# Designing a nanobody against Blastocystis LSm5

The nanobody covers a surface made mostly of β-strands, with a helix at one edge, on the U6 snRNA-associated Sm-like protein LSm5 from Blastocystis. All structures and binding outcomes here are computed, not measured.

Target sequence: MSNTVVPLELIDKSIGARISIITKGDTEFSGILRGFDEYLTMVLEDVTELKYTSEGVTRSKRSSILLNGKNICMLIPGGIEDHEEKN

Starting nanobody: QVQLQESGGGLVQPGGSLRLSCAASGSTSGVIFMGWYRQDPGKGRELVALINSSGSTNYAGSVKGRFTISRDNAKNTVYLEMSSLKPEDTAVYYCNATKVSSGGRIQHFWGQGTQVTVSS

The predicted pose of the binder on its target:
């Protein structure tokens, strides 16, 4: 079970703030929400992408991304900054 | 508010190459992505390639390694270099500009489309 309906007002309040988005492909994105549309297409900037695999977590950075709303499972206000791993 | 003019489509044999161009004009401030979508008759548009203002690119899996998107920021023009073309690449190709308004809403602007046909 993965599809979540998120009220537009909650998303509006996140414009300009860091959010985390979990997608259907075992991928999580943390970034600054710059905008969205009525289909939950979203533009994030200053993005950290986490891809979860059987061997661990792959981490990468992107300057900006466009996410298809059909792939979004969860939207979490706040970032993943406390998920830093230096070891 | 954003006008997009595509060019470069046509008929090509399998294995051939084409270069699509899309010039943007009008109110282009706030455009954060430009890219290409394609559509078969009676089907929805699928993303082919995106490029952001810093030059970062993203491709559909079916075209990765064969298509290259690039941008000339001075001309507000994006290009799609298509190589190793296959019959399944036949479609109308649409240029897209994605703009974020001051209210944080995404707006999509579309060109009229250019036909690419890959056939022997």
């Amino acid at each position: 079970m993965s599809n979540t309906v998120v009220p537009l007002e909650l998303i509006d309040k996140s414009i300009g703030a860091r959010i985390s988005i979990i997608t259907k492909g075992d991928t999580e994105f943390s970034g600054i929400l710059r905008g969205f549309d009525e289909y939950l297409t979203m533009v994030l900037e200053d993005v950290t992408e986490l891809k979860y695999t059987s061997e661990g977590v792959t981490r990468s950075k992107r300057s900006s991304i466009l996410l298809n709303g059909k792939n979004i499972c969860m939207l979490i206000p706040g970032g993943i900054e406390d998920h830093e791993e230096k070891n | 508010q954003v006008q997009l003019q595509e060019s470069g489509g046509g008929l090509v044999q399998p294995g051939g190459s084409l270069r699509l161009s899309c010039a943007a004009s009008g109110s282009t401030s706030g455009v954060i992505f430009m890219g290409w979508y394609r559509q078969d008759p009676g089907k929805g548009r699928e993303l082919v390639a995106l490029i952001n203002s810093s030059g970062s690119t993203n491709y559909a899996g079916s075209v990765k390694g064969r298509f290259t998107i690039s941008r000339d920021n001075a001309k507000n023009t994006v290009y799609l270099e298509m190589s190793s073309l296959k019959p399944e690449d036949t479609a109308v190709y649409y240029c897209n500009a994605t703009k974020v308004s001051s209210g944080g809403r995404i707006q999509h602007f579309w060109g009229q489309g250019t036909q690419v046909t890959v056939s022997s």

Residues are numbered sequentially along each chain, not by an antibody scheme. Each round makes replacements in the working design, the best so far, and is compared with it.

1. In CDR3, T98 rests against target L66, and H108 grazes target D37 and T41. Is T98Y+H108L deleterious to binding? Yes, it is predicted to be, and the starting design stays. The variant cannot be placed reliably on the target, so its contacts offer no explanation.

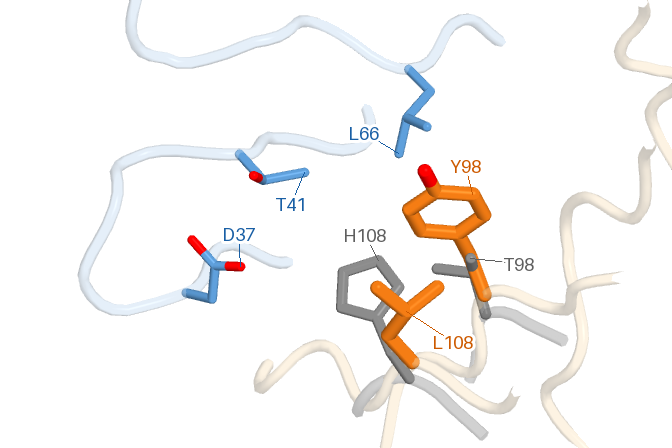
T98Y+H108L near target D37, T41 and L66, with old side chains gray, new ones orange and target residues blue. In every panel, a dashed line is a polar contact in that particular model; the description keeps to bonds found in a majority of the models.

2. CDR3's R105 forms a salt bridge with target D12 and touches F36. Its neighbour I106 lies against target G35, F36, T41, M42 and V43, and hydrogen-bonds to F36 backbone to backbone. Will the target be bound less tightly after R105L+I106V? No, about equally tightly in the prediction, and neither is kept. The salt bridge goes and V106 covers less surface, but the backbone bond survives, suggesting that the lost contacts are dispensable.

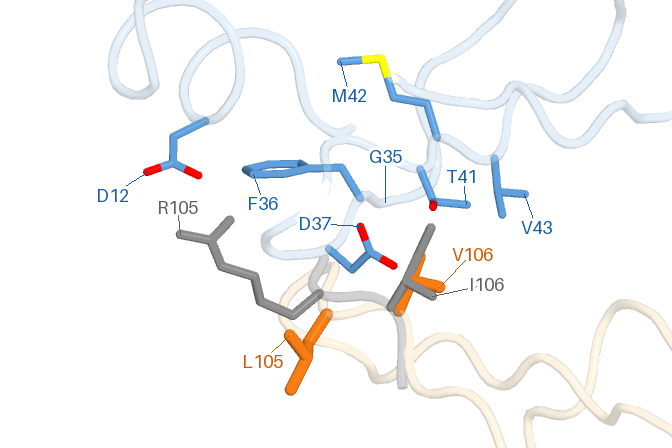
R105L+I106V with target D12, F36, T41 and V43.

3. Like I106, CDR3's G104 bonds to the backbone of target F36. Would you expect G104F+I106W to destabilise the complex? Yes, it is likely destabilised, and the pair is dropped. No dependable binding arrangement emerges. Large rings may not fit where the backbones run so close.

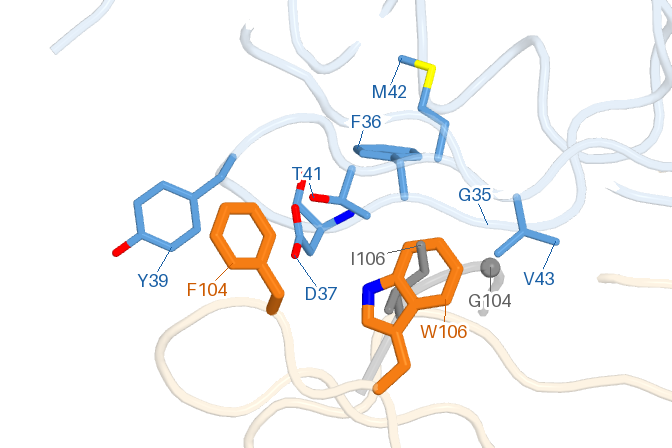
G104F+I106W with target G35, F36, Y39 and V43.

4. N58, in CDR2, has no lasting contact with the target. Is N58Q worth synthesizing, judging by its predicted affinity? Yes, likely so: predicted binding improves greatly, and this becomes the working design. Q58 lies against target I65 and hydrogen-bonds to the backbone of L66, although binder T98 loses its L66 contact. The extra methylene probably lets the amide reach a strand that asparagine could not.

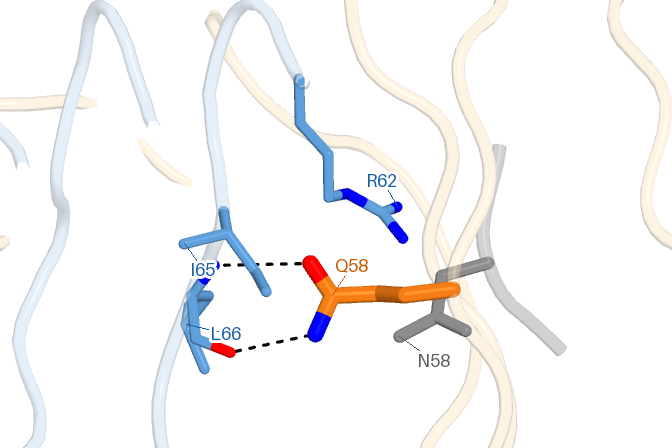
N58Q with target R62, I65 and L66.

5. CDR1's F33 sits on target V43, S64, I65 and L66. Is F33Y expected to keep, gain or lose binding? It is likely to keep it, and F33 stays. Tyrosine preserves most of the packing and adds hydrogen bonds to target S64 and the S64–L66 backbone, while CDR3 contacts shift. The new bonds may only repay the cost of stripping water from the hydroxyl.

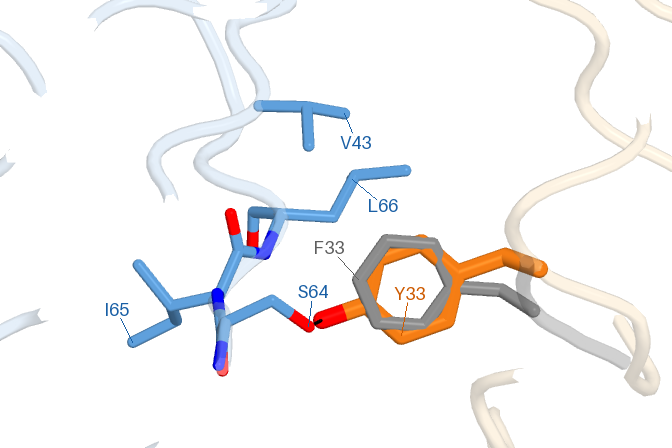
F33Y with target V43, S64, I65 and L66.

6. Binder F33 covers that same patch, while CDR3's S102 has no consistent partner. Does F33V+S102A help or hurt? It hurts badly in the prediction and is discarded. No trustworthy complex is obtained. Losing the ring is the likelier cause, though neither replacement is tested alone.

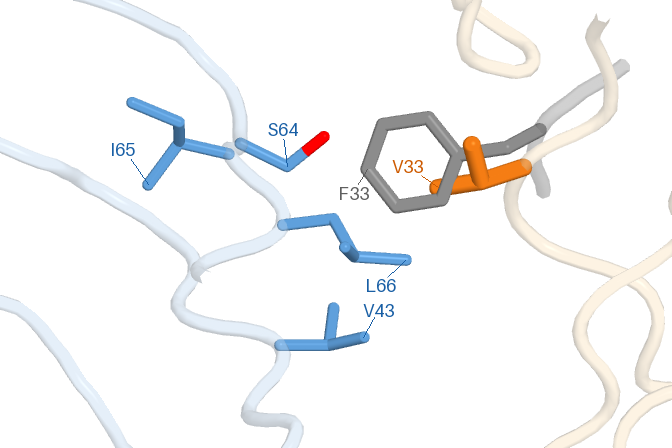
F33V with target V43, S64, I65 and L66.

7. In CDR3, G103 brushes target I15, and I106 contacts target G35, F36 and T41–V43, now without its backbone bond. Is G103T+I106V deleterious to binding? No, it is predicted to be advantageous, and both are carried forward. V106 touches target G35, F36 and V43 and restores the bond to F36, while T103 still only brushes I15. Since I106V was part of a neutral pair in round 2, threonine may help by restraining the loop, but the credit cannot be assigned.

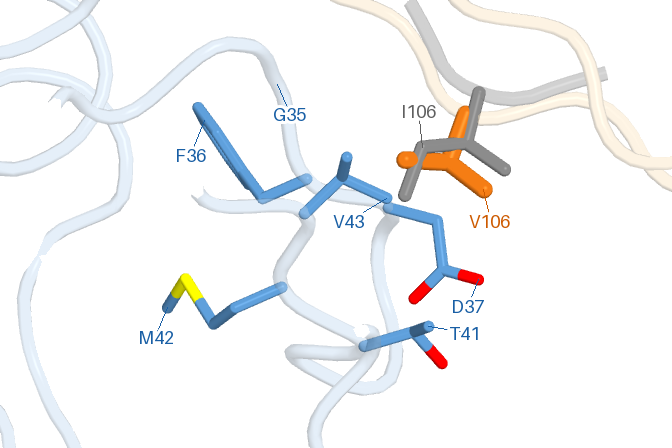
I106V with target G35, F36, T41 and V43.

8. CDR2's L50 leans on target L66. Will the target be bound less tightly after L50F? Yes, less tightly as modelled, so leucine stays. F50 still meets L66, as binder Q58 now does, but binder V106 loses target V43. The ring finds no new partner and may disturb a fit that suits leucine.

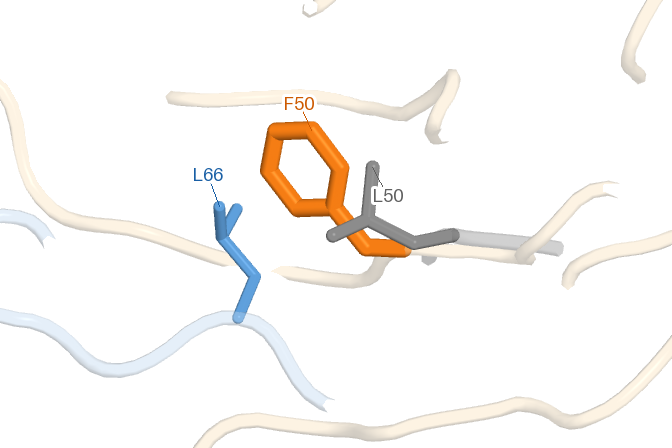
L50F with target L66.

9. CDR1's I32 only skims target V43, E45 and S64, and binder G104 makes its backbone bond to target F36. Would you expect I32D+G104A to destabilise the complex? No, it is likely stabilised, and both join the working design. D32 forms a salt bridge with target R34, while A104 keeps the backbone bond and reaches target I15. Binder N52 also gains a bond to the target's S64 backbone, and T98 regains target L66. Charge pairing and the added methyl could each contribute.

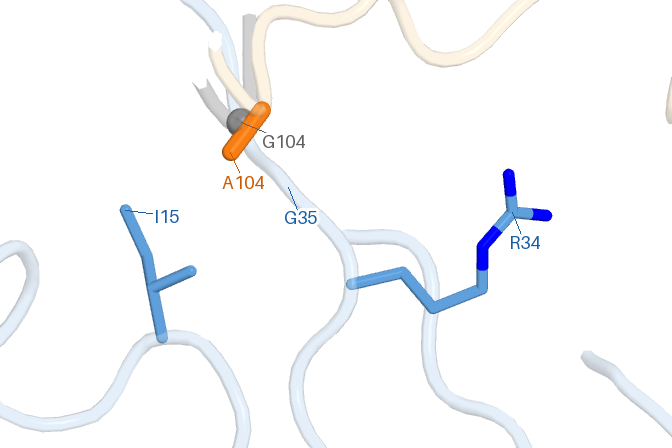
G104A with target I15, R34 and G35.

10. Binder D32 pairs with target R34, and binder L50 rests on target L66. Does the modelled binding of D32L+L50K make it worth synthesizing? No, it is predicted to bind far worse, and it is set aside. L32 merely grazes target R34 and V43, K50 hardly reaches L66, and binder Q58 slips off target I65. Removing a salt bridge and putting a charge beside a hydrophobic residue are both plausible costs.

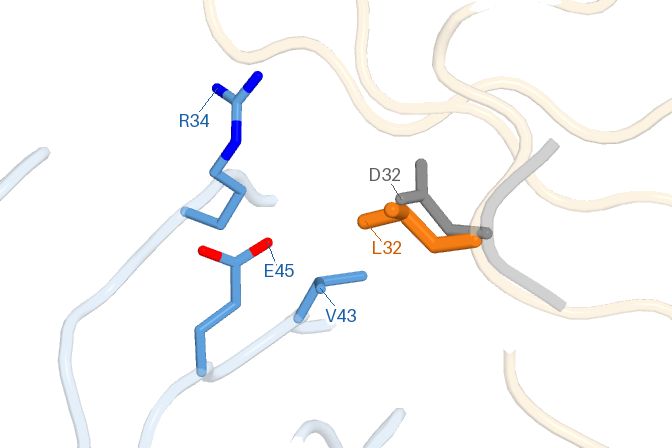
D32L with target R34, V43 and E45.

11. Binder F33 covers target V43 and S64–L66, while binder V106 touches target F36 and D37 and bonds to the F36 backbone. Should F33P+V106L keep, gain or lose binding? It is expected to lose a great deal and is not kept. L106 spreads over more of the target, but P33 makes no stable contact, and binder N52, T57 and T98 lose interactions. As in round 6, the missing ring is the main suspect.

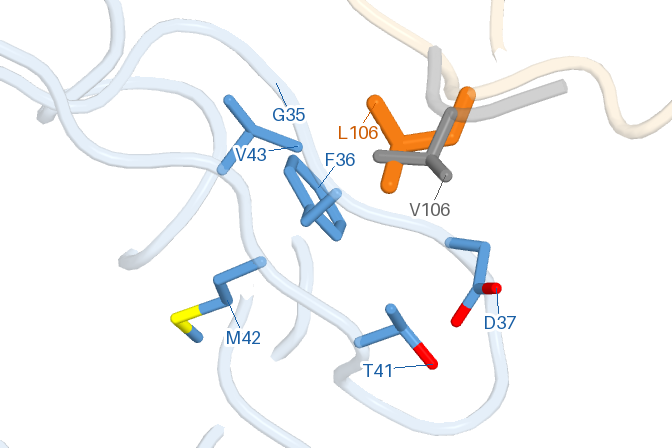
V106L with target G35, F36, T41 and V43.

12. Binder R105 pairs with target D12 and lies against F36. Does R105H help or hurt? Neither, by prediction, so arginine remains. Histidine gives up those contacts and settles against target D37. This agrees with round 2: the salt bridge seems to add little, perhaps because water competes for both charges.

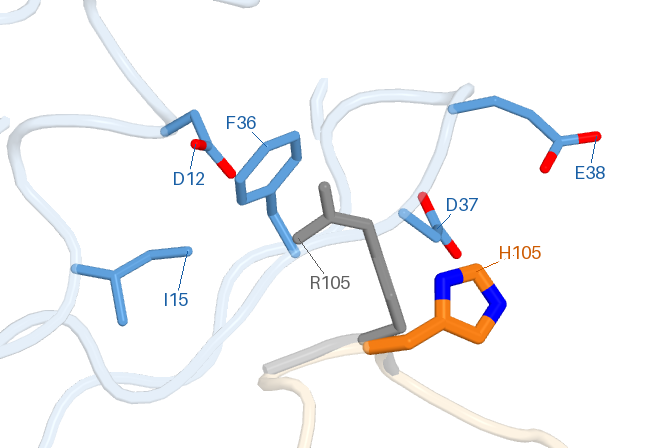
R105H with target D12, F36 and D37.

13. CDR3's H108 makes only glancing contact with target D37 and T41. Is H108Q deleterious to binding? No, it is computed to be neutral, and the working design is unchanged. Glutamine touches the same residues just as lightly, so there is probably little to gain or lose between these polar side chains.

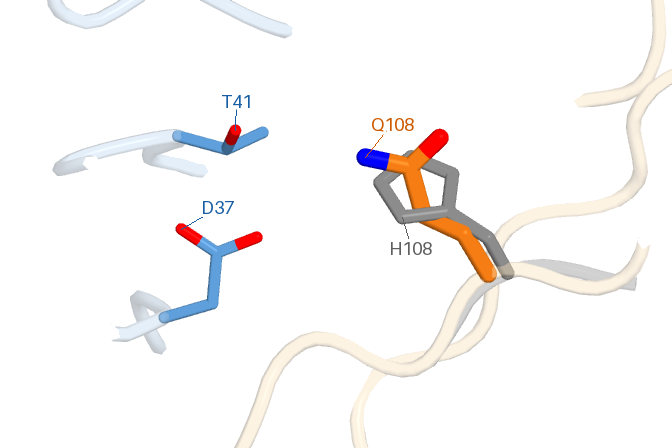
H108Q with target D37 and T41.

14. Binder F33 and L50 both meet target L66, with F33 also covering V43, S64 and I65. Will the target be bound less tightly after F33Y+L50Y? Yes, far less tightly in the prediction, and the pair is rejected. Both tyrosines contact L66, and Y33 hydrogen-bonds to target S64 and I65. However, binder N52 and S54 lose their bonds to target S63, and N52 its bond to the S64 backbone. Rounds 5 and 8 point to bulk at position 50, perhaps aggravated by a second tyrosine nearby.

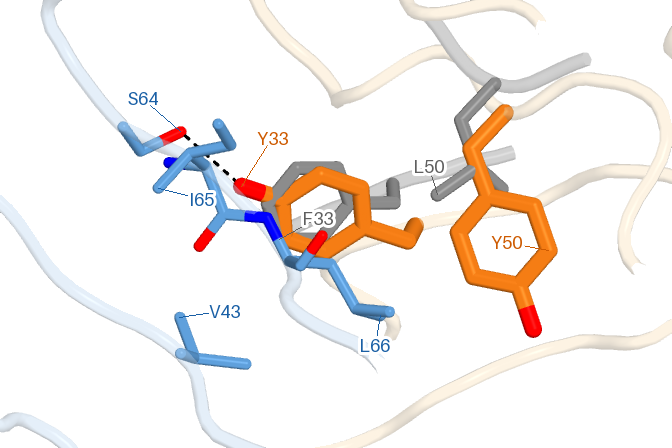
F33Y+L50Y with target V43, S64, I65 and L66.

15. CDR2's S54 hydrogen-bonds to target S63. Would you expect S54G to destabilise the complex? No, stability likely stays about the same, and serine is retained. Glycine makes no lasting contact, which suggests that this bond is worth little more than the bonds either serine could make with water.

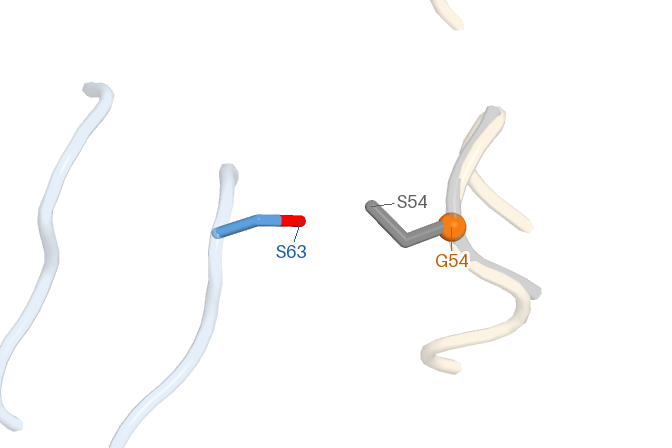
S54G with target S63.

16. CDR2's S56 hydrogen-bonds to target R62. Is S56R worth synthesizing, given its computed binding strength? No, it is predicted to bind worse, so S56 stays. The hydrogen bond gives way to a positive charge close to R62, and repulsion between the arginines is the likely penalty.

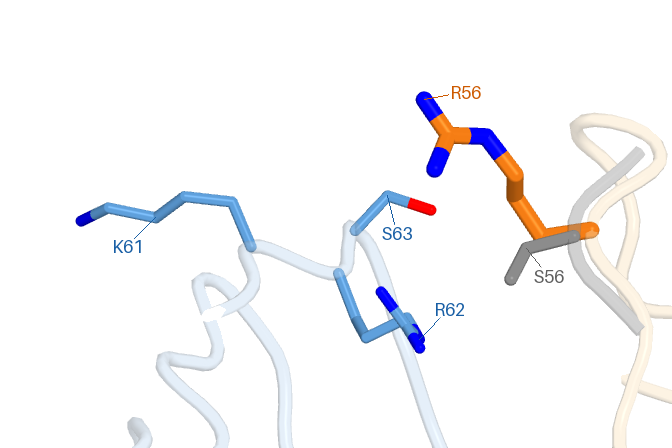
S56R with target K61, R62 and S63.

17. Binder L50 touches target L66, while binder Q58 lies on target I65 and bonds to the L66 backbone. Is L50F+Q58W expected to keep, gain or lose binding? It is likely to lose binding and is dropped. F50 reaches both I65 and L66, but W58 lacks the hydrogen bond and only skims target R62 and I65. L50F was already unfavorable alone, so the tryptophan's share is uncertain.

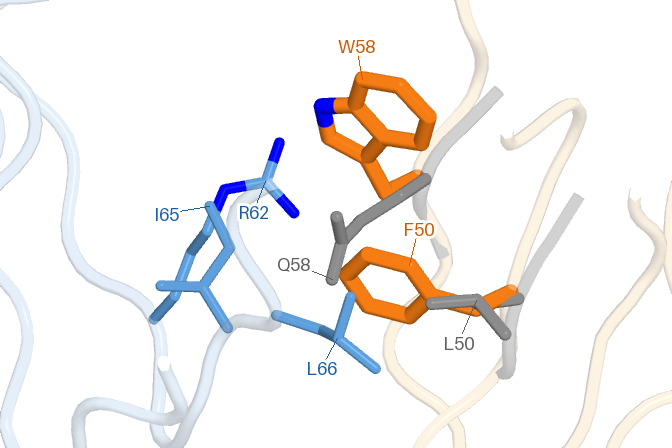
L50F+Q58W with target R62, I65 and L66.

18. Binder Q58 engages target I65 and L66, and binder A104 touches target I15 while bonding to F36. Does Q58N+A104G help or hurt? It hurts predicted binding, so neither reversion is kept. N58 falls out of contact, G104 keeps its backbone bond but leaves I15, and binder T57 loses its backbone bond to target R62. The shorter amide probably explains at least part of this, given round 4.

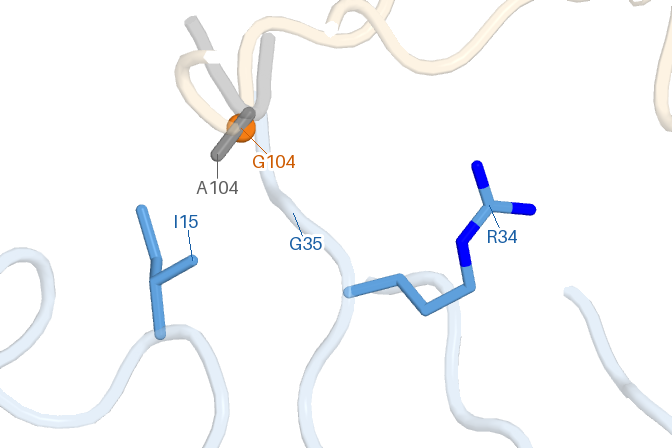
A104G with target I15, R34 and G35.

The best design overall is the one from round 9, carrying I32D+N58Q+G103T+G104A+I106V. It is predicted to bind far better than the start, with moderate confidence in the modelled interface.

Final nanobody: QVQLQESGGGLVQPGGSLRLSCAASGSTSGVDFMGWYRQDPGKGRELVALINSSGSTQYAGSVKGRFTISRDNAKNTVYLEMSSLKPEDTAVYYCNATKVSSTARVQHFWGQGTQVTVSS

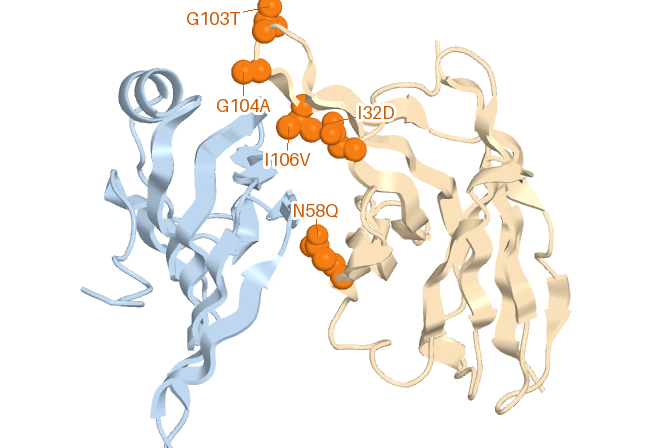
The final complex, with the target pale blue, the binder pale orange and side chains that differ from the start as orange spheres.

The predictions favor a binder that grips the target's R62–L66 stretch with both packing and hydrogen bonds. Glutamine at binder position 58 has the clearest support, apparently because it reaches the L66 backbone. Position 33 seems to need an aromatic ring, phenylalanine or tyrosine, over target V43, I65 and L66. Leucine does best of the residues tried at 50, and a small polar serine at 56 suits target R62.

Along the target's R34–D37 stretch, the predictions favor aspartate at binder position 32 facing R34, and compact side chains at 104 and 106, whose backbones bond to F36. These gains, like that involving T103, come from paired replacements, so their individual value is less certain. Binder positions 54, 105 and 108 each tolerate some change.

The models argue against removing the ring at 33, placing an aromatic or lysine at 50, shortening the side chain at 58, putting positive charge at 56, and loading 104 and 106 together with large rings.